A minibinder for a bacterial response regulator domain

The surface covered here, on a response regulatory domain-containing protein from Pseudomonadota, is a helix, the strand beside it and a few neighboring residues. An 88-residue minibinder lies across it.

Target: MTSASEAPVKPVILLVDDAPENLFLISSLLKDSYRVKAATGGTRALEILGNSPDVGLILLDVMMPVMDGYQVLQAIKDNPLTRDIPVIFLTALGEGSDTAHGLSLGAVDYLSKPVDAPMLLQRVSQHLRRQSSAA

Starting binder: SALEELRAIRERNWREWEELAEELKIDEELREIVTDIIESMQEGWFSQIEEAEENLEGEEREERIREVLESAVETFESFMEFIRRQMQ

The target's helix presents Pro20, Leu23, Phe24 and Leu25, its strand includes Val36 and Ala38, and Lys10, Lys31 and Arg44 offer positive charge nearby. The binder faces them with its second and third helices. All structures and binding outcomes here are computed, and none has been measured. Each round alters the current lead, initially the starting binder.

Round 1. Problem: Would you expect Asp27→Glu, Leu30→Met and Phe82→Val to loosen the binder's hold? Solution: No, the predicted hold tightens, and this becomes the current lead. Glu27, in a loop, keeps the salt bridge to target Lys31. Leu30 touched only target Phe24, while the longer Met30 also reaches Ser28 and Lys31. Val82 gives up target Phe24 and Leu25, so the gain may conceal a cost.

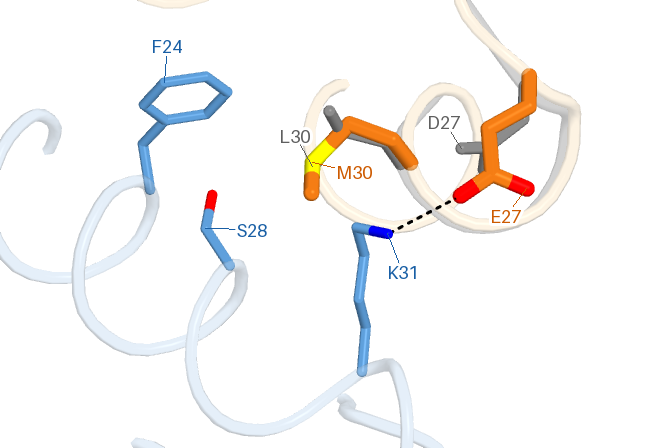
Leu30→Met and Asp27→Glu beside Phe24, Ser28 and Lys31, with old side chains gray, new ones orange and target residues blue. Only one of the repeated predictions is pictured each time, with dashes for its possible hydrogen bonds; some don't hold up in repeat predictions, and the text doesn't count them.

Round 2. Problem: Would Ile37→Arg with Glu43→Lys be a step backward? Solution: Yes, predicted binding worsens sharply, and no reliable bound arrangement emerges. Ile37, on the second helix, lay against target Pro20, Leu23, Phe24 and Ala38, a greasy setting that probably suits arginine poorly. Lys43 also puts positive charge where glutamate paired with target Arg44.

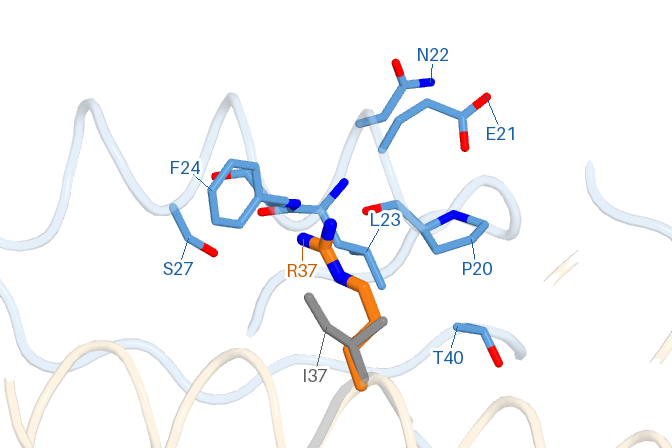
Ile37→Arg, overlaid on the earlier design's pose, near target Pro20, Leu23 and Phe24.

Round 3. Problem: Do Asp36→Glu and Phe79→Gly weaken or strengthen the association? Solution: They greatly weaken it in the model. Position 36 only grazes the target either way. Phe79, on the third helix, covered target Pro20 and Phe24, whereas glycine hardly reaches Phe24, and binder Met30, Ile33 and Ile37 each lose a contact too. Removing the ring is the likelier cause.

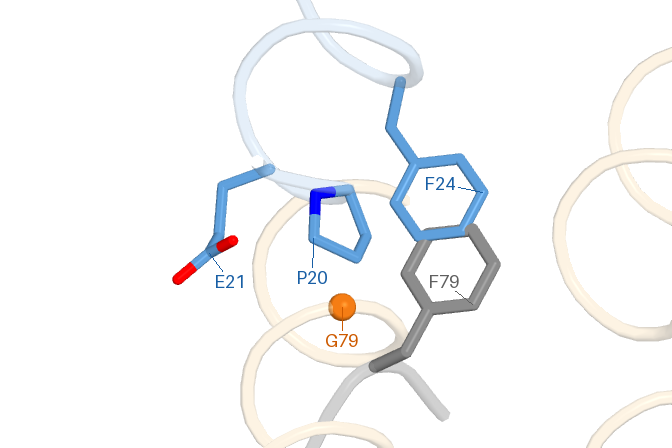
Phe79→Gly beside target Pro20, Glu21 and Phe24.

Round 4. Problem: Do Met30→Tyr, Glu43→Arg and Phe79→Leu improve, impair or maintain binding? Solution: They are predicted to impair it. Tyr30 keeps methionine's contacts and adds a hydrogen bond to target Ser28. Arg43 pairs with target Glu47 but sits near the like-charged Arg44, while Leu79 holds target Pro20 and loses Phe24. The new polar bonds apparently fail to offset the costs.

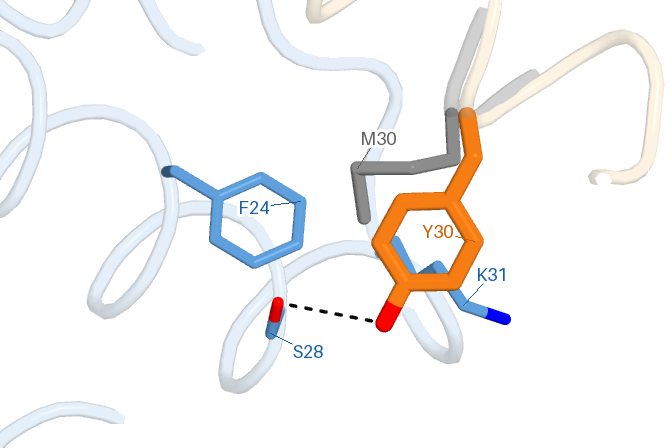
Met30→Tyr beside target Phe24, Ser28 and Lys31.

Round 5. Problem: Would Glu29→Asp disrupt binding? Solution: No, modelled binding looks undisturbed, and the current lead stays. The shorter acid, early in the second helix, trades a salt bridge with target Lys10 for one with Lys31. Either lysine seems an adequate partner.

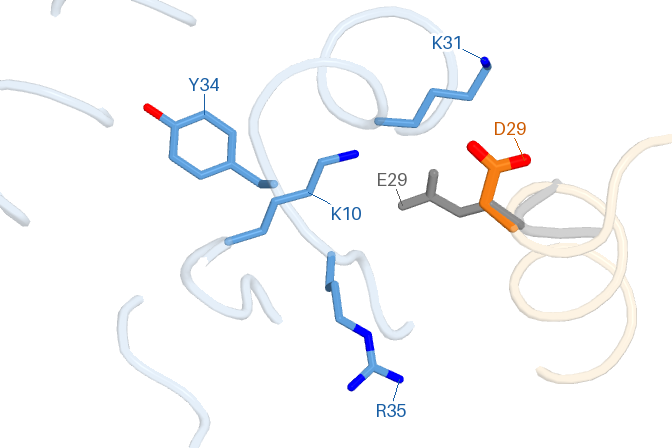
Glu29→Asp among target Lys10, Lys31, Tyr34 and Arg35.

Round 6. Problem: If the current lead acquires Met30→Trp, Ile37→Thr and Glu39→Gln, which way does binding move? Solution: Steeply downward, by prediction. Trp30 adds a contact with target Ser27, but the smaller, more polar Thr37 loses target Phe24 and Ala38. Neutral Gln39 still touches target Arg44, without the salt bridge. Poorer hydrophobic packing and the lost charge pair could both contribute.

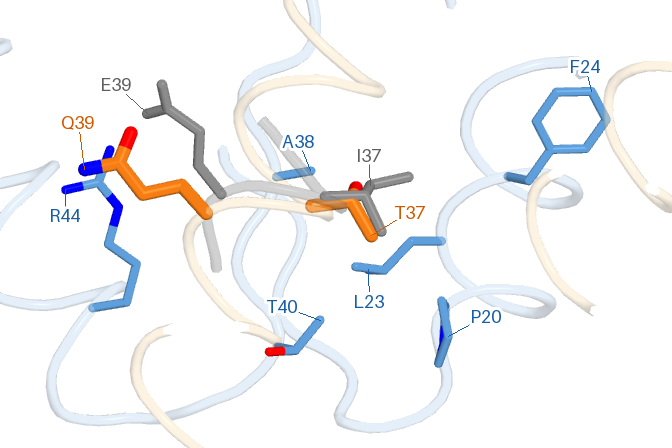
Ile37→Thr and Glu39→Gln near target Pro20, Leu23, Phe24, Ala38 and Arg44.

Round 7. Problem: Would you expect Phe79→Ile to loosen the hold? Solution: No, the computed hold is about the same, and the current lead keeps phenylalanine. Ile79 retains target Pro20 and Phe24 and adds Glu21. An aromatic ring thus seems optional, provided the side chain reaches Phe24, which glycine scarcely did and leucine did not.

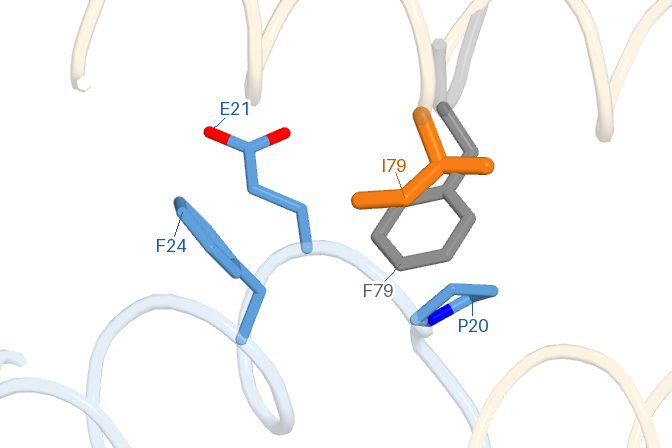
Phe79→Ile beside target Pro20, Glu21 and Phe24.

Round 8. Problem: Would Glu39→Gly, Ser40→Pro and Glu43→Tyr be a step backward? Solution: Yes, predicted binding worsens. Both of the binder's salt bridges to target Arg44 disappear, and Pro40 cannot make serine's hydrogen bonds to target Thr40. Glycine and proline side by side may also unsettle the second helix.

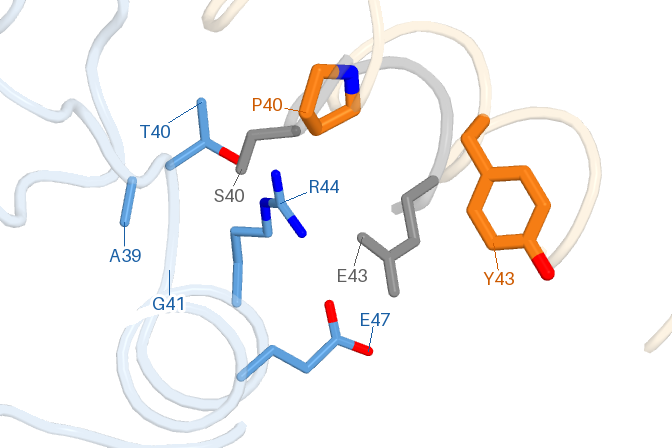
Ser40→Pro and Glu43→Tyr near target Thr40, Arg44 and Glu47.

Round 9. Problem: Do Glu29→Asp and Met87→Glu weaken or strengthen the association? Solution: Neither, in the model, and they are not kept. Asp29 again switches from target Lys10 to Lys31. Glu87, at the end of the third helix, touches target Phe24 as methionine did, suggesting that this peripheral contact tolerates charge.

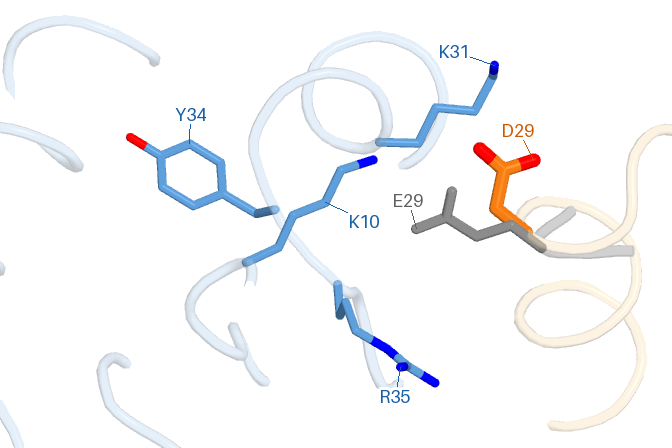
Glu29→Asp near target Lys10 and Lys31.

Round 10. Problem: Does Val82→Phe improve, impair or maintain binding? Solution: It is predicted to improve it, giving a new current lead. Valine reached only target Glu21, while the restored ring also covers Phe24 and Leu25, although binder Gln86 and Met87 each lose a contact. Round 1 therefore probably succeeded despite its valine.

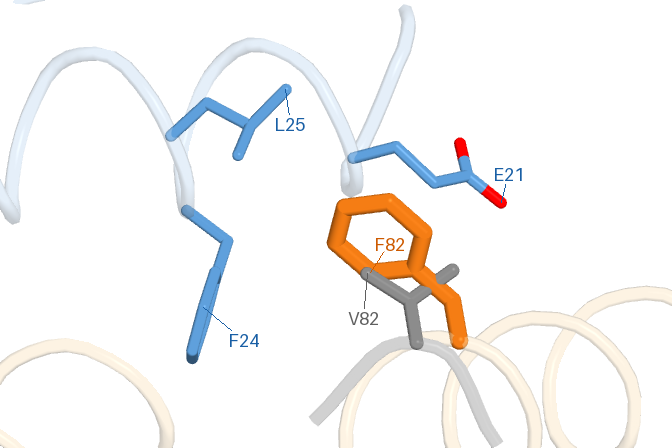
Val82→Phe beside target Glu21, Phe24 and Leu25.

Round 11. Problem: Would Glu27→Asp, Glu29→Asp and Met30→Leu disrupt binding? Solution: Yes, modelled binding declines. Neither shortened acid keeps a steady contact, so the salt bridges to target Lys31 and Lys10 vanish. Leu30 holds target Phe24 but loses Lys31. Asp29 was tolerated alone, which suggests that reach at positions 27 and 30 matters, though their shares cannot be separated.

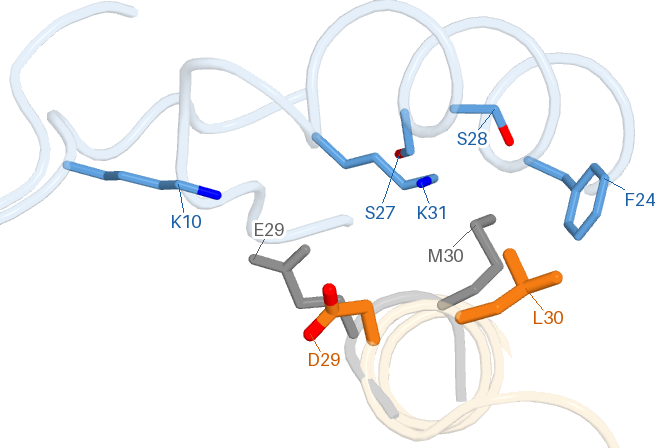
Met30→Leu and Glu29→Asp near target Lys10, Phe24 and Lys31.

Round 12. Problem: With Ile37→Asp, Ser40→Ile and Glu43→Asp, which way does binding move? Solution: Far downward in the prediction, which finds no dependable placement for the binder. Asp37 puts charge where isoleucine met target Pro20 and Leu23. Ile40 swaps the hydroxyl that bonded to target Thr40 for bulk, and Asp43 shortens a partner of target Arg44. Burying charge at 37 is a plausible cause, as in round 2.

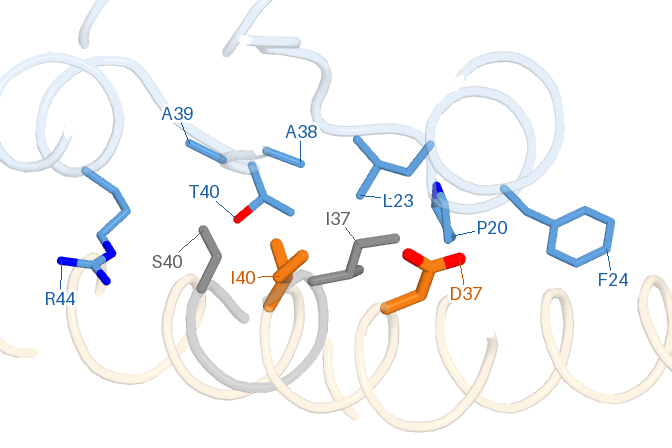
Ser40→Ile and Ile37→Asp near target Pro20, Leu23 and Thr40.

Round 13. Problem: Would you expect Asp36→Gln and Ser40→Gly to loosen the hold? Solution: No, the computed hold tightens, and both enter the current lead. Binder Asp36 merely brushed the target's strand, whereas Gln36 hydrogen-bonds to the backbone of target Val36 and Ala38. Its amide can both donate and accept such bonds. Gly40 sheds serine's side-chain contacts but bonds to target Thr40 through its own backbone. Neither substitution is tested alone.

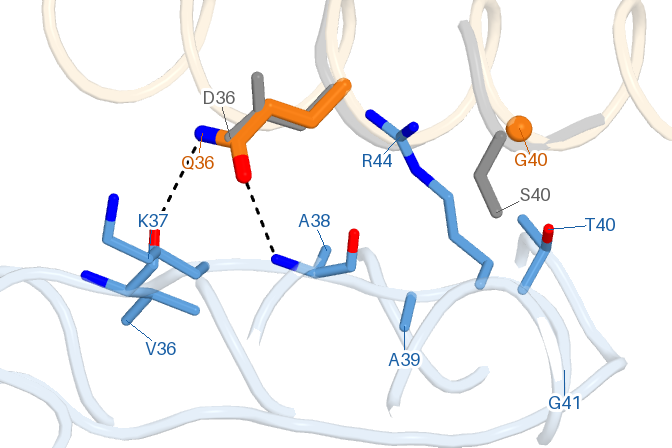
Ser40→Gly and Asp36→Gln along target Val36, Ala38 and Thr40.

Round 14. Problem: Would Ile37→Ser with Gly40→Asp be a step backward? Solution: Yes, a large one in predicted binding. Little Ser37 only skims target Pro20 and Leu23. Asp40 does hydrogen-bond to target Thr40, but binder Gln36 loses its bond to Ala38, and binder Glu29 and Glu43 lose their salt bridges. Such scattered losses suggest the binder sits differently.

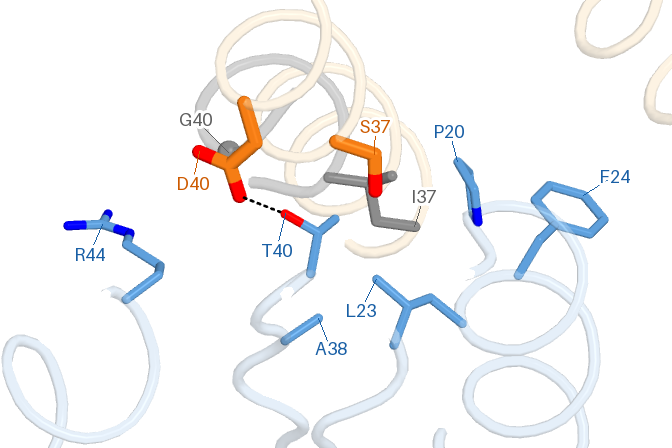
Ile37→Ser and Gly40→Asp near target Pro20, Leu23, Ala38 and Thr40.

Round 15. Problem: Do Glu43→Phe and Phe82→Asn weaken or strengthen the association? Solution: They weaken it in the model. Phe43 gives up the salt bridge to target Arg44 and finds no lasting replacement. Asn82, like valine before it, reaches target Glu21 but neither Phe24 nor Leu25, a probable cost given round 10.

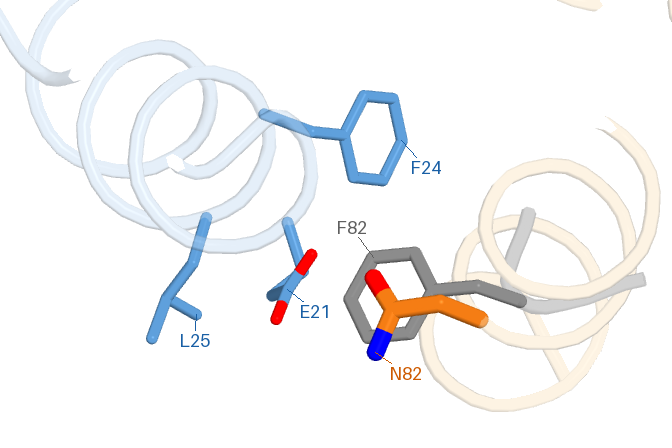
Phe82→Asn beside target Glu21, Phe24 and Leu25.

Round 16. Problem: Do Glu43→Ala and Phe82→Trp improve, impair or maintain binding? Solution: They are expected to maintain it, so the current lead stands. Trp82 preserves the contacts with target Glu21, Phe24 and Leu25. Ala43 loses the bridge to target Arg44 but also escapes the like-charged Glu47. Unless tryptophan masks a loss, binder Glu43 contributes little.

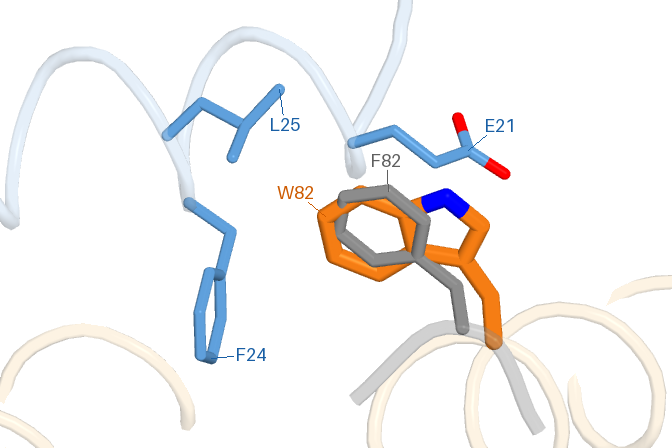
Phe82→Trp beside target Glu21, Phe24 and Leu25.

Round 17. Problem: Would Ile33→Asn, Phe82→Tyr and Ile83→Pro disrupt binding? Solution: Yes, severely, according to the prediction. Tyr82 keeps phenylalanine's contacts, but Asn33 has almost no grip on target Ser27 and Val36, where isoleucine rested, and binder Glu27 loses target Lys31. Pro83 still touches target Phe24, though proline may distort the third helix.

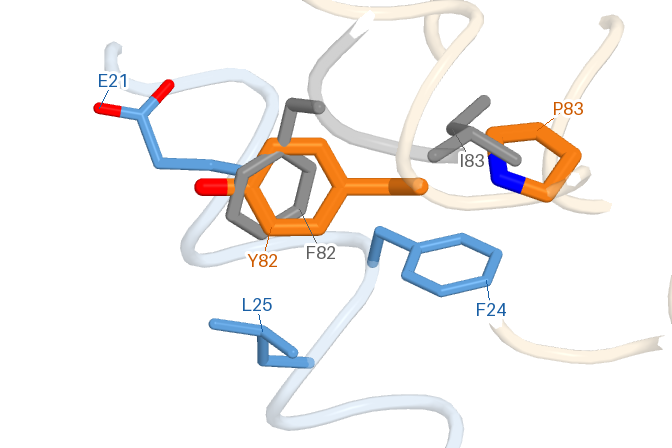
Phe82→Tyr and Ile83→Pro beside target Glu21, Phe24 and Leu25.

The best design overall comes from round 13 and carries Asp27→Glu, Leu30→Met, Asp36→Gln and Ser40→Gly. Its interface is modelled with confidence, and its predicted binding is far better than the starting binder's.

Final binder: SALEELRAIRERNWREWEELAEELKIEEEMREIVTQIIEGMQEGWFSQIEEAEENLEGEEREERIREVLESAVETFESFMEFIRRQMQ

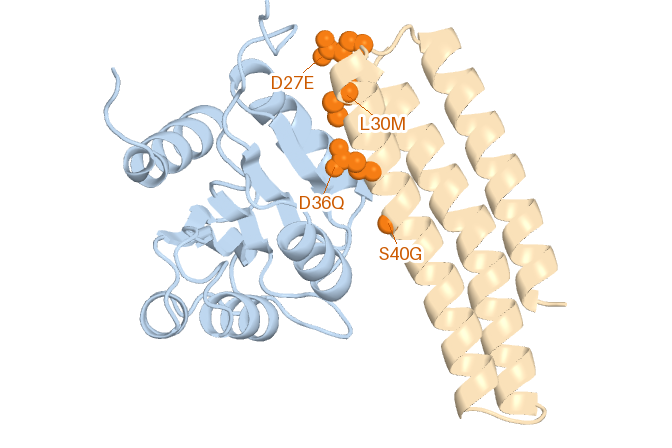
The final complex, with the target pale blue, the binder pale orange and side chains that differ from the start as orange spheres.

For this target, the predictions favor hydrophobic cover over its Pro20, Leu23, Phe24 and Leu25. On the binder, that means an aromatic ring at 82, phenylalanine or isoleucine at 79, methionine at 30, and isoleucine at 33 and 37. Every variant replacing Ile37 fares much worse, though each carries other substitutions too.

Around that core, they favor binder Gln36 against the target's strand backbone, paired with Gly40 beside target Thr40. Acids at binder 27, 29 and 39 meet target Lys31, Lys10 and Arg44, while positions 43 and 87 look more forgiving. The changes to avoid appear to be polar or charged residues at 33 and 37, small side chains at 79 and 82, shortening 27, 29 and 30 together, and proline in the contacting helices.